Q: How does a small helical binder grip a surface where exposed aromatic and aliphatic side chains lie among charged ones, so that covering a greasy patch also means dealing with a nearby arginine or carboxylate?

A: That is the problem posed by this mostly helical site on an SCP2 sterol-binding domain-containing protein from a Betaproteobacteria bacterium. All structures and outcomes here are computed, and none has been confirmed by experiment.

Q: These are the sequences, with every swap made in the 77-residue minibinder.

Target: MIERLAERVNGDPAIVRWGREMHETFMLEVGKTQYLVTVRAGLIERVEKGPFAMRSWRFAIRASEQCWAQFWRSPPAPGWHDLFALLRRGEVKLEGDQRVLWAYLLYLKLALAALRQ

Starting binder: MTEEEVKRGEKRYKELVEKRGLKSIDEMVEVLAEYAKDDDELIFAFVAYLFEDSGYSLEEIGEIIKRVLKRAEELEQ

A model of the two together, with the target as the first chain:
Amino acid sequence: MIERLAERVNGDPAIVRWGREMHETFMLEVGKTQYLVTVRAGLIERVEKGPFAMRSWRFAIRASEQCWAQFWRSPPAPGWHDLFALLRRGEVKLEGDQRVLWAYLLYLKLALAALRQ
Amino acid sequence: MTEEEVKRGEKRYKELVEKRGLKSIDEMVEVLAEYAKDDDELIFAFVAYLFEDSGYSLEEIGEIIKRVLKRAEELEQ
Repeated sequence: MIERLAERVNGDPAIVRWGREMHETFMLEVGKTQYLVTVRAGLIERVEKGPFAMRSWRFAIRASEQCWAQFWRSPPAPGWHDLFALLRRGEVKLEGDQRVLWAYLLYLKLALAALRQ
Repeated sequence: MTEEEVKRGEKRYKELVEKRGLKSIDEMVEVLAEYAKDDDELIFAFVAYLFEDSGYSLEEIGEIIKRVLKRAEELEQ
């Protein structure tokens, strides 16, 4: 599922444009599984599946499998569609340099939502 | 963030605005660039204020936070 992120995002200019200034690697944690996602100018350059040792990232977005399952439903219930709401409720946890996340929140919301079927 | 963390950040945000007499987004960008580099609770309170209380779009908030980041880099040089 997460391995399809590049396919879903890179083919959609409406998503890519919101990340055109973003050049970061972030960690996405889905339950016990970690992924490193490298973004370059809004394109998903690489998605690597963990586990990892001796790796670093600018920020991390962590949530349970149950939380991500609710977010990735098509359509999600209200309150589960919006990344900001999940962060505010503590269903999604942030670590690292959160300012970068806030700067690109629209991009991240659209990119992650692109995994919905 | 926990409910406690959110409320703590909101309190500190309001106190900062009052203490510094902050009246504009430009003033907030300057202060956040200077003080809130690693203060996640304060940054979240600002984002929440923009999004929930002031009706800014995620696009607008993103541009504002990019200004904070750019200014913070300038101050470190």

The best design so far serves as the reference. In the starting binder, Phe51 in helix 3 rests on target Phe84. Does Phe51Tyr strengthen the predicted hold?

A: Yes, greatly, and this mutant becomes the reference. The ring stays on Phe84, and the new hydroxyl hydrogen-bonds to target Asp82. Tyrosine probably suits this spot because it serves both an aromatic and a polar neighbour.

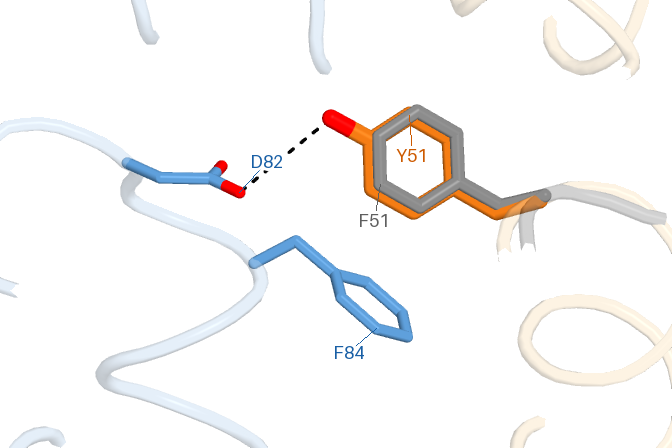
Phe51Tyr beside target Asp82 and Phe84, with the old side chain gray, the new one orange and target residues blue. In every panel, a dashed line is a polar contact in that particular model; a bond that most other predictions lack is treated as absent in the text.

Q: Binder Phe44 in helix 3 touches target Phe84, Arg88 and Trp102, while Lys66 in helix 4 pairs with target Glu21 and leans on Tyr104. Is Phe44His with Lys66Arg predicted to be the better binder?

A: No, it is predicted to be far worse. Arg66 keeps its contacts and adds a hydrogen bond to the backbone of target Ala103, but His44 retains only Trp102. Lost aromatic packing is a plausible cause, though the swaps cannot be separated.

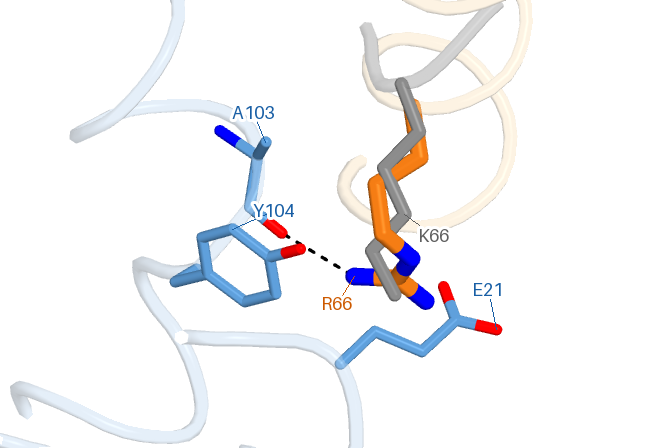
Lys66Arg with target Glu21, Ala103 and Tyr104.

Q: Binder Glu52 in helix 3 lies against target Phe84 and Arg88, forming a salt bridge with the arginine. Gly62 in helix 4 only grazes target Trp102 and Ala103. Is Glu52Asp with Gly62Phe a predicted improvement?

A: No, it is a large step backward. Asp52 keeps the salt bridge but loses the packing, while Phe62 reaches target Leu106. The shorter acid, crowding by the new ring, or both could be responsible.

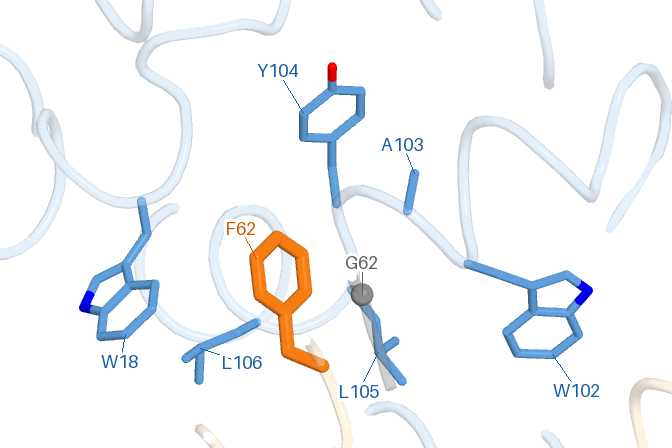
Gly62Phe with target Trp18, Trp102 and neighbouring residues through Leu106.

Q: Binder Met1, in a loop, makes a backbone hydrogen bond with target Leu87, and Val47 in helix 3 sits against target Phe84 and Trp102. With Met1Thr and Val47Trp, would the modelled grip be firmer?

A: No, much less firm. The mutant has no reliable predicted placement, so its contacts cannot be read. Tryptophan may be too large for the space valine fills, but the threonine could also contribute.

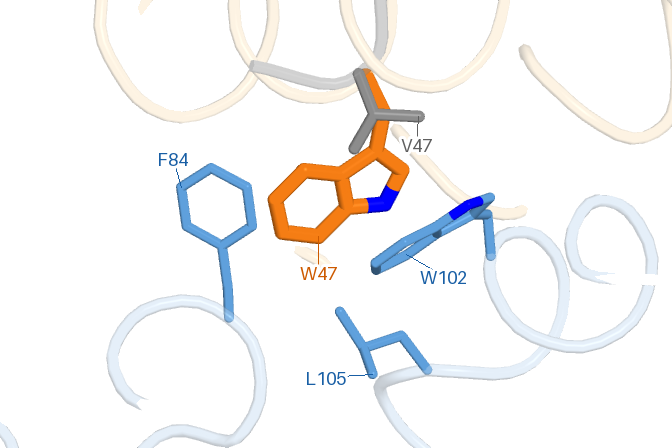
Val47Trp with target Phe84, Trp102 and Leu105.

Q: Take Lys66Glu, at the binder lysine that meets target Glu21 and Tyr104. Does predicted binding drop?

A: Yes, steeply, and the binding arrangement is again uncertain. The likely reason is charge reversal, which would replace attraction to Glu21 with repulsion.

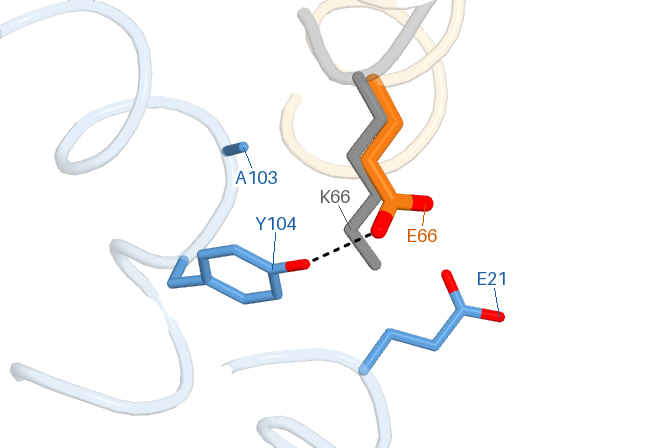
Lys66Glu with target Glu21, Ala103 and Tyr104.

Q: Binder Glu52 contacts target Phe84 and Arg88, and Glu59 in helix 4 lies on target Trp18. Does Glu52Tyr with Glu59Lys strengthen predicted binding?

A: No, it gets much weaker. Lys59 still touches Trp18, and Tyr52 still covers Phe84 and Arg88, but has no salt bridge. Binder Glu10 pairs with Arg88 instead, apparently without making up the loss, although the effect of Lys59 is unresolved.

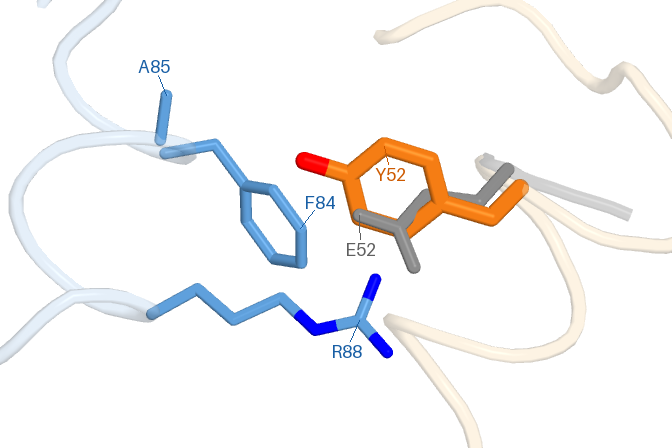
Glu52Tyr with target Phe84, Ala85 and Arg88.

Q: Is Glu52Asp alone, at that same contact with target Phe84 and Arg88, predicted to bind better?

A: No, far worse. The salt bridge survives, but packing against both residues disappears. Glutamate's extra methylene seems to matter, letting the side chain lie along the target while presenting its charge.

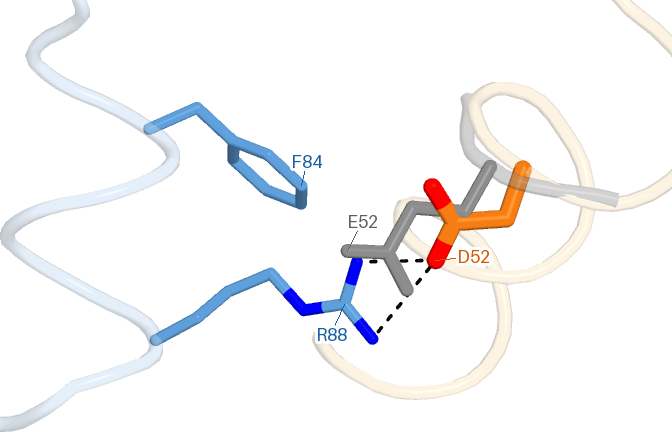
Glu52Asp with target Phe84 and Arg88.

Q: Binder Leu58 in helix 4 nestles against target Leu105 and Leu106. Is Leu58Phe, combined with Glu52Asp opposite target Phe84 and Arg88, expected to improve on the reference?

A: No, it is a major setback. Phe58 touches target Phe84, Leu105 and Lys109 but leaves Leu106, and Asp52 again keeps only its salt bridge. The aspartate alone causes a large predicted loss, so all we learn is that the ring does not rescue it.

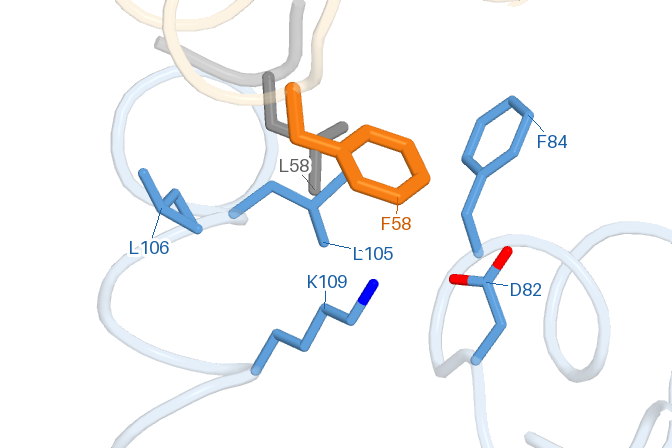
Leu58Phe with target Asp82, Phe84, Leu105, Leu106 and Lys109.

Q: Binder Asp40 in helix 3 touches and hydrogen-bonds to target Gln98, and Phe44 spans target Phe84, Arg88 and Trp102. Would Asp40Arg with Phe44Ala hold more firmly in the prediction?

A: No, far less firmly. Arg40 touches Gln98 without the hydrogen bond, and Ala44 reaches only Trp102. Removing the ring probably leaves a gap, while a positive charge near target Arg99 may add to the cost.

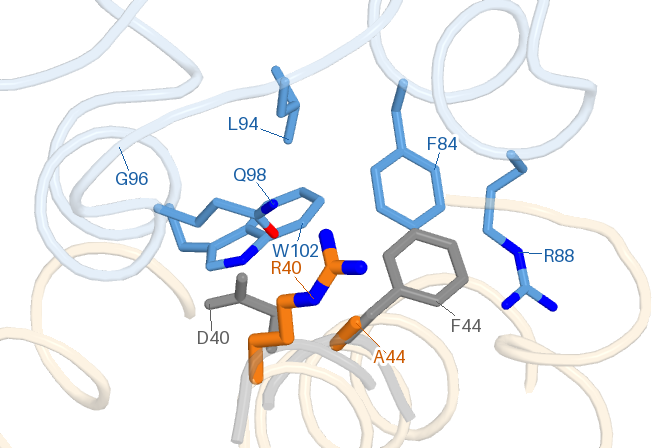
Phe44Ala and Asp40Arg with target residues including Phe84, Arg88, Gln98 and Trp102.

Q: Consider Glu27Asp with Asp40Pro. Binder Glu27 in helix 2 has no lasting target contact, and Asp40 has its hydrogen bond to target Gln98. Does computed binding fall?

A: No, it climbs, and the new reference carries both swaps along with Tyr51. Asp27 makes no steady contact, and Pro40 rests on Gln98 without hydrogen bonding. The bond from binder Tyr51 to target Asp82 also goes, so the contacts do not explain the gain. Proline might stabilize the start of helix 3, but neither swap is isolated.

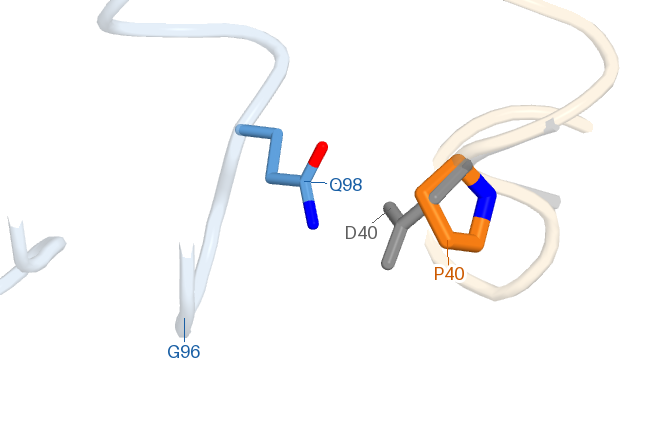
Asp40Pro with target Gly96 and Gln98.

Q: Binder Ala72 in helix 4 just brushes target Arg99. Does Ala72Trp strengthen the predicted interaction?

A: No, it weakens it greatly. Trp72 lies against Arg99, but binder Ala36 and Lys37 in helix 2 lose their contact with that arginine. The large ring appears to gain its contact at their expense.

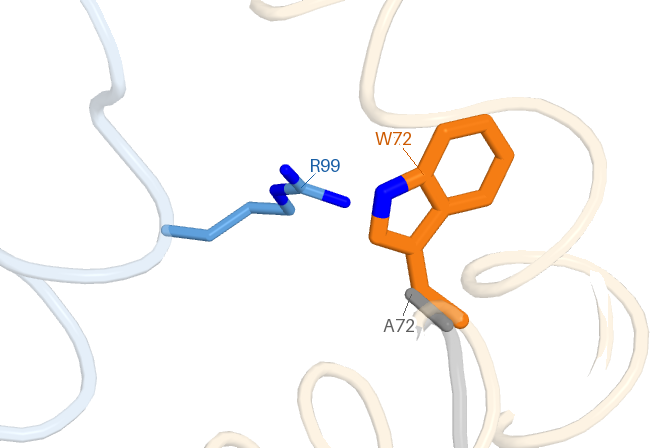
Ala72Trp with target Arg99.

Q: Is Glu52Phe, replacing the binder's acid beside target Phe84 and Arg88, predicted to be the better binder?

A: No, much worse, even though binder Tyr51 regains its bond to target Asp82. Phe52 packs against both residues but cannot form the salt bridge. Together with the aspartate and tyrosine mutants, this suggests that the position needs both reach and negative charge.

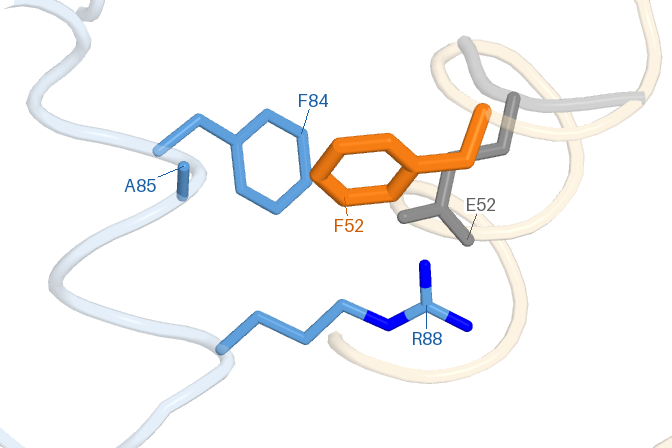
Glu52Phe with target Phe84, Ala85 and Arg88.

Q: Binder Ile65 in helix 4 fits against target Arg99, Trp102 and Ala103. Is Ile65Trp a predicted improvement?

A: No, it is a step backward. Trp65 touches the same residues, but binder Ala36 and Leu-like Ile43 lose target Arg99, and binder Pro40 loses target Gln98. The extra bulk probably pushes neighbouring parts of the interface apart.

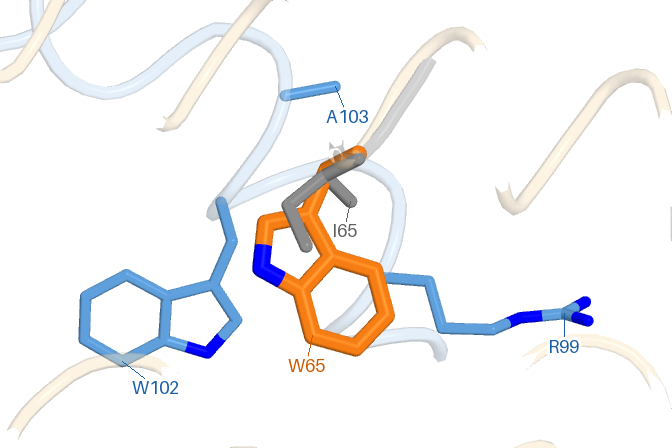
Ile65Trp with target Arg99, Trp102 and Ala103.

Q: Binder Gly21, in a loop, has no consistent target contact, while Ile43 in helix 3 meets target Arg99 and Trp102. With Gly21Asn and Ile43Leu, would the predicted hold be firmer?

A: Yes, firmer, and both swaps join the reference. Leu43 keeps those contacts and extends to target Gln98, while Asn21 makes no steady contact. Leucine's different branching may fit this surface better, though an indirect effect of the asparagine is possible.

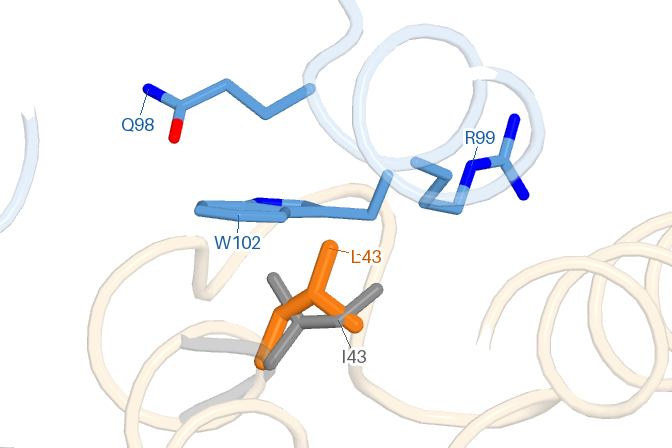
Ile43Leu with target Gln98, Arg99 and Trp102.

Q: Now take Glu52Asp with Leu58Met, where the binder meets target Phe84 and Arg88, and Leu105 and Leu106, respectively. Does predicted binding drop?

A: Yes, it drops. Met58 keeps both leucines and adds target Lys109, but Asp52 has only its salt bridge, and binder Phe44 loses target Phe84. The shortened acid is the likelier cause, given its earlier result.

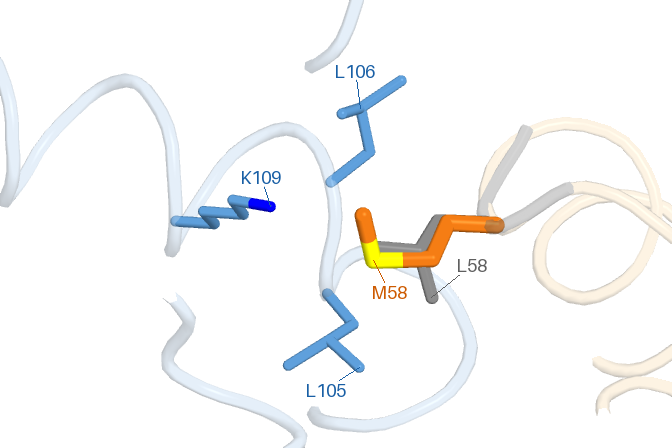
Leu58Met with target Leu105, Leu106 and Lys109.

Q: On this reference, does Glu52Asp by itself, facing target Phe84 and Arg88, strengthen modelled binding?

A: No, binding gets weaker. Asp52 again keeps the charge pair without the packing. Binder Val47 and Leu58 pick up target Phe84, while Phe44 loses it and Leu58 leaves target Leu106. The aspartate could therefore account for the previous mutant's decline without any help from methionine.

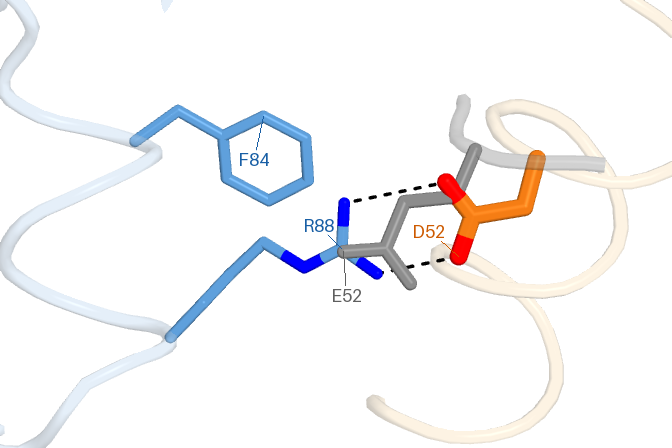
Glu52Asp in the updated reference, with target Phe84 and Arg88.

Q: Binder Lys37 lies against target Arg99 despite their like charges, and Ile65 touches target Arg99, Trp102 and Ala103. Is Lys37His with Ile65Gln predicted to bind better?

A: No, far worse. His37 stays on Arg99 without the like-charge pairing, but Gln65 loses that arginine, and binder Leu43 loses target Gln98 and Trp102. A polar amide may be ill suited to this greasy spot, although histidine could share the blame.

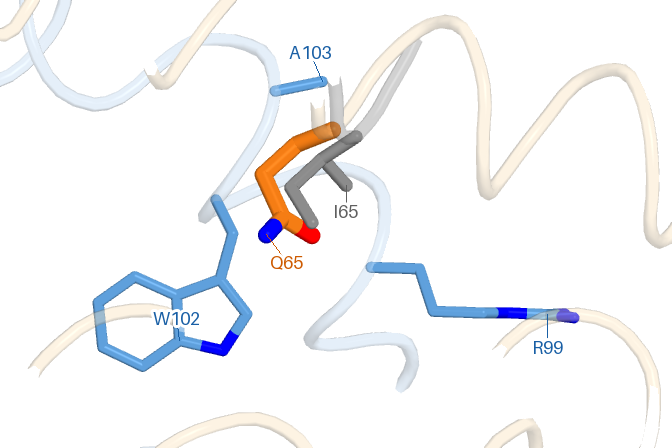
Ile65Gln with target Arg99, Trp102 and Ala103.

Q: Binder Glu59 rests on target Trp18, and Ile65 on target Arg99, Trp102 and Ala103. Is Glu59Gln with Ile65Val a predicted improvement?

A: No, it is on par, and the reference stays. Val65 keeps isoleucine's partners, Gln59 adds target Leu106 to Trp18, and binder Leu43 loses target Gln98. Both conservative swaps seem tolerated, though their effects could cancel.

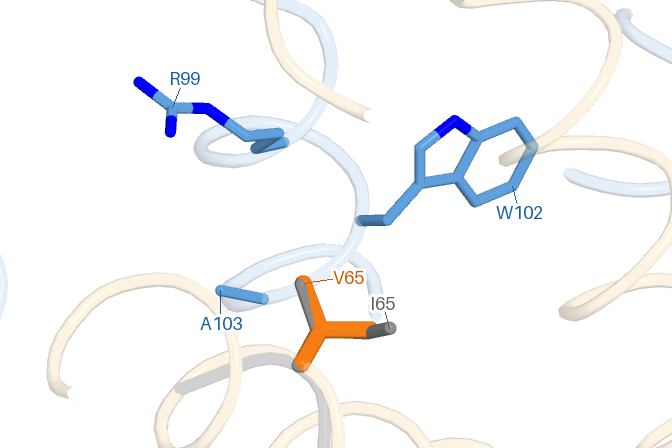
Ile65Val with target Arg99, Trp102 and Ala103.

Q: Which design is best overall?

A: It carries Gly21Asn, Glu27Asp, Asp40Pro, Ile43Leu and Phe51Tyr. It is predicted to bind far better than the starting binder, with a confidently modelled interface.

Final binder: MTEEEVKRGEKRYKELVEKRNLKSIDDMVEVLAEYAKDDPELLFAFVAYLYEDSGYSLEEIGEIIKRVLKRAEELEQ

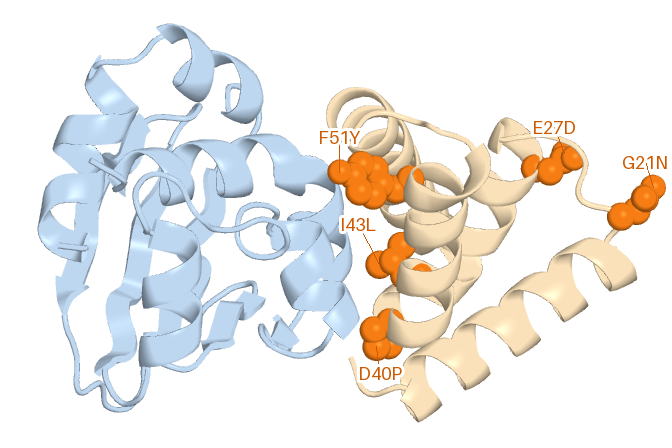
The whole final complex, with the target pale blue, the binder pale orange and side chains that differ from the start as orange spheres.

Q: What does this target want from a binder?

A: The predictions favor helices 3 and 4 laying well-fitted nonpolar side chains across the site. Binder Phe44 covers target Phe84, Arg88 and Trp102, with Val47 also on Trp102. Leu43, Ile65 and Leu69 gather around target Arg99, and Leu58 meets target Leu105 and Leu106. Tyrosine is preferred to phenylalanine at binder position 51, beside target Phe84, although its hydrogen bond is absent from the final model. Pro40 and Leu43 belong to favored pairs of swaps, so their individual value is uncertain.

The favored charges are binder Glu52, long enough to pack while pairing with target Arg88, and Lys66 opposite target Glu21. The predictions argue against shortening or neutralizing Glu52, reversing the charge of Lys66, and placing tryptophan at binder position 65 or 72. With less certainty, because other swaps came along, they also discourage losing Phe44, putting large rings at 47 or 62, and making position 65 polar.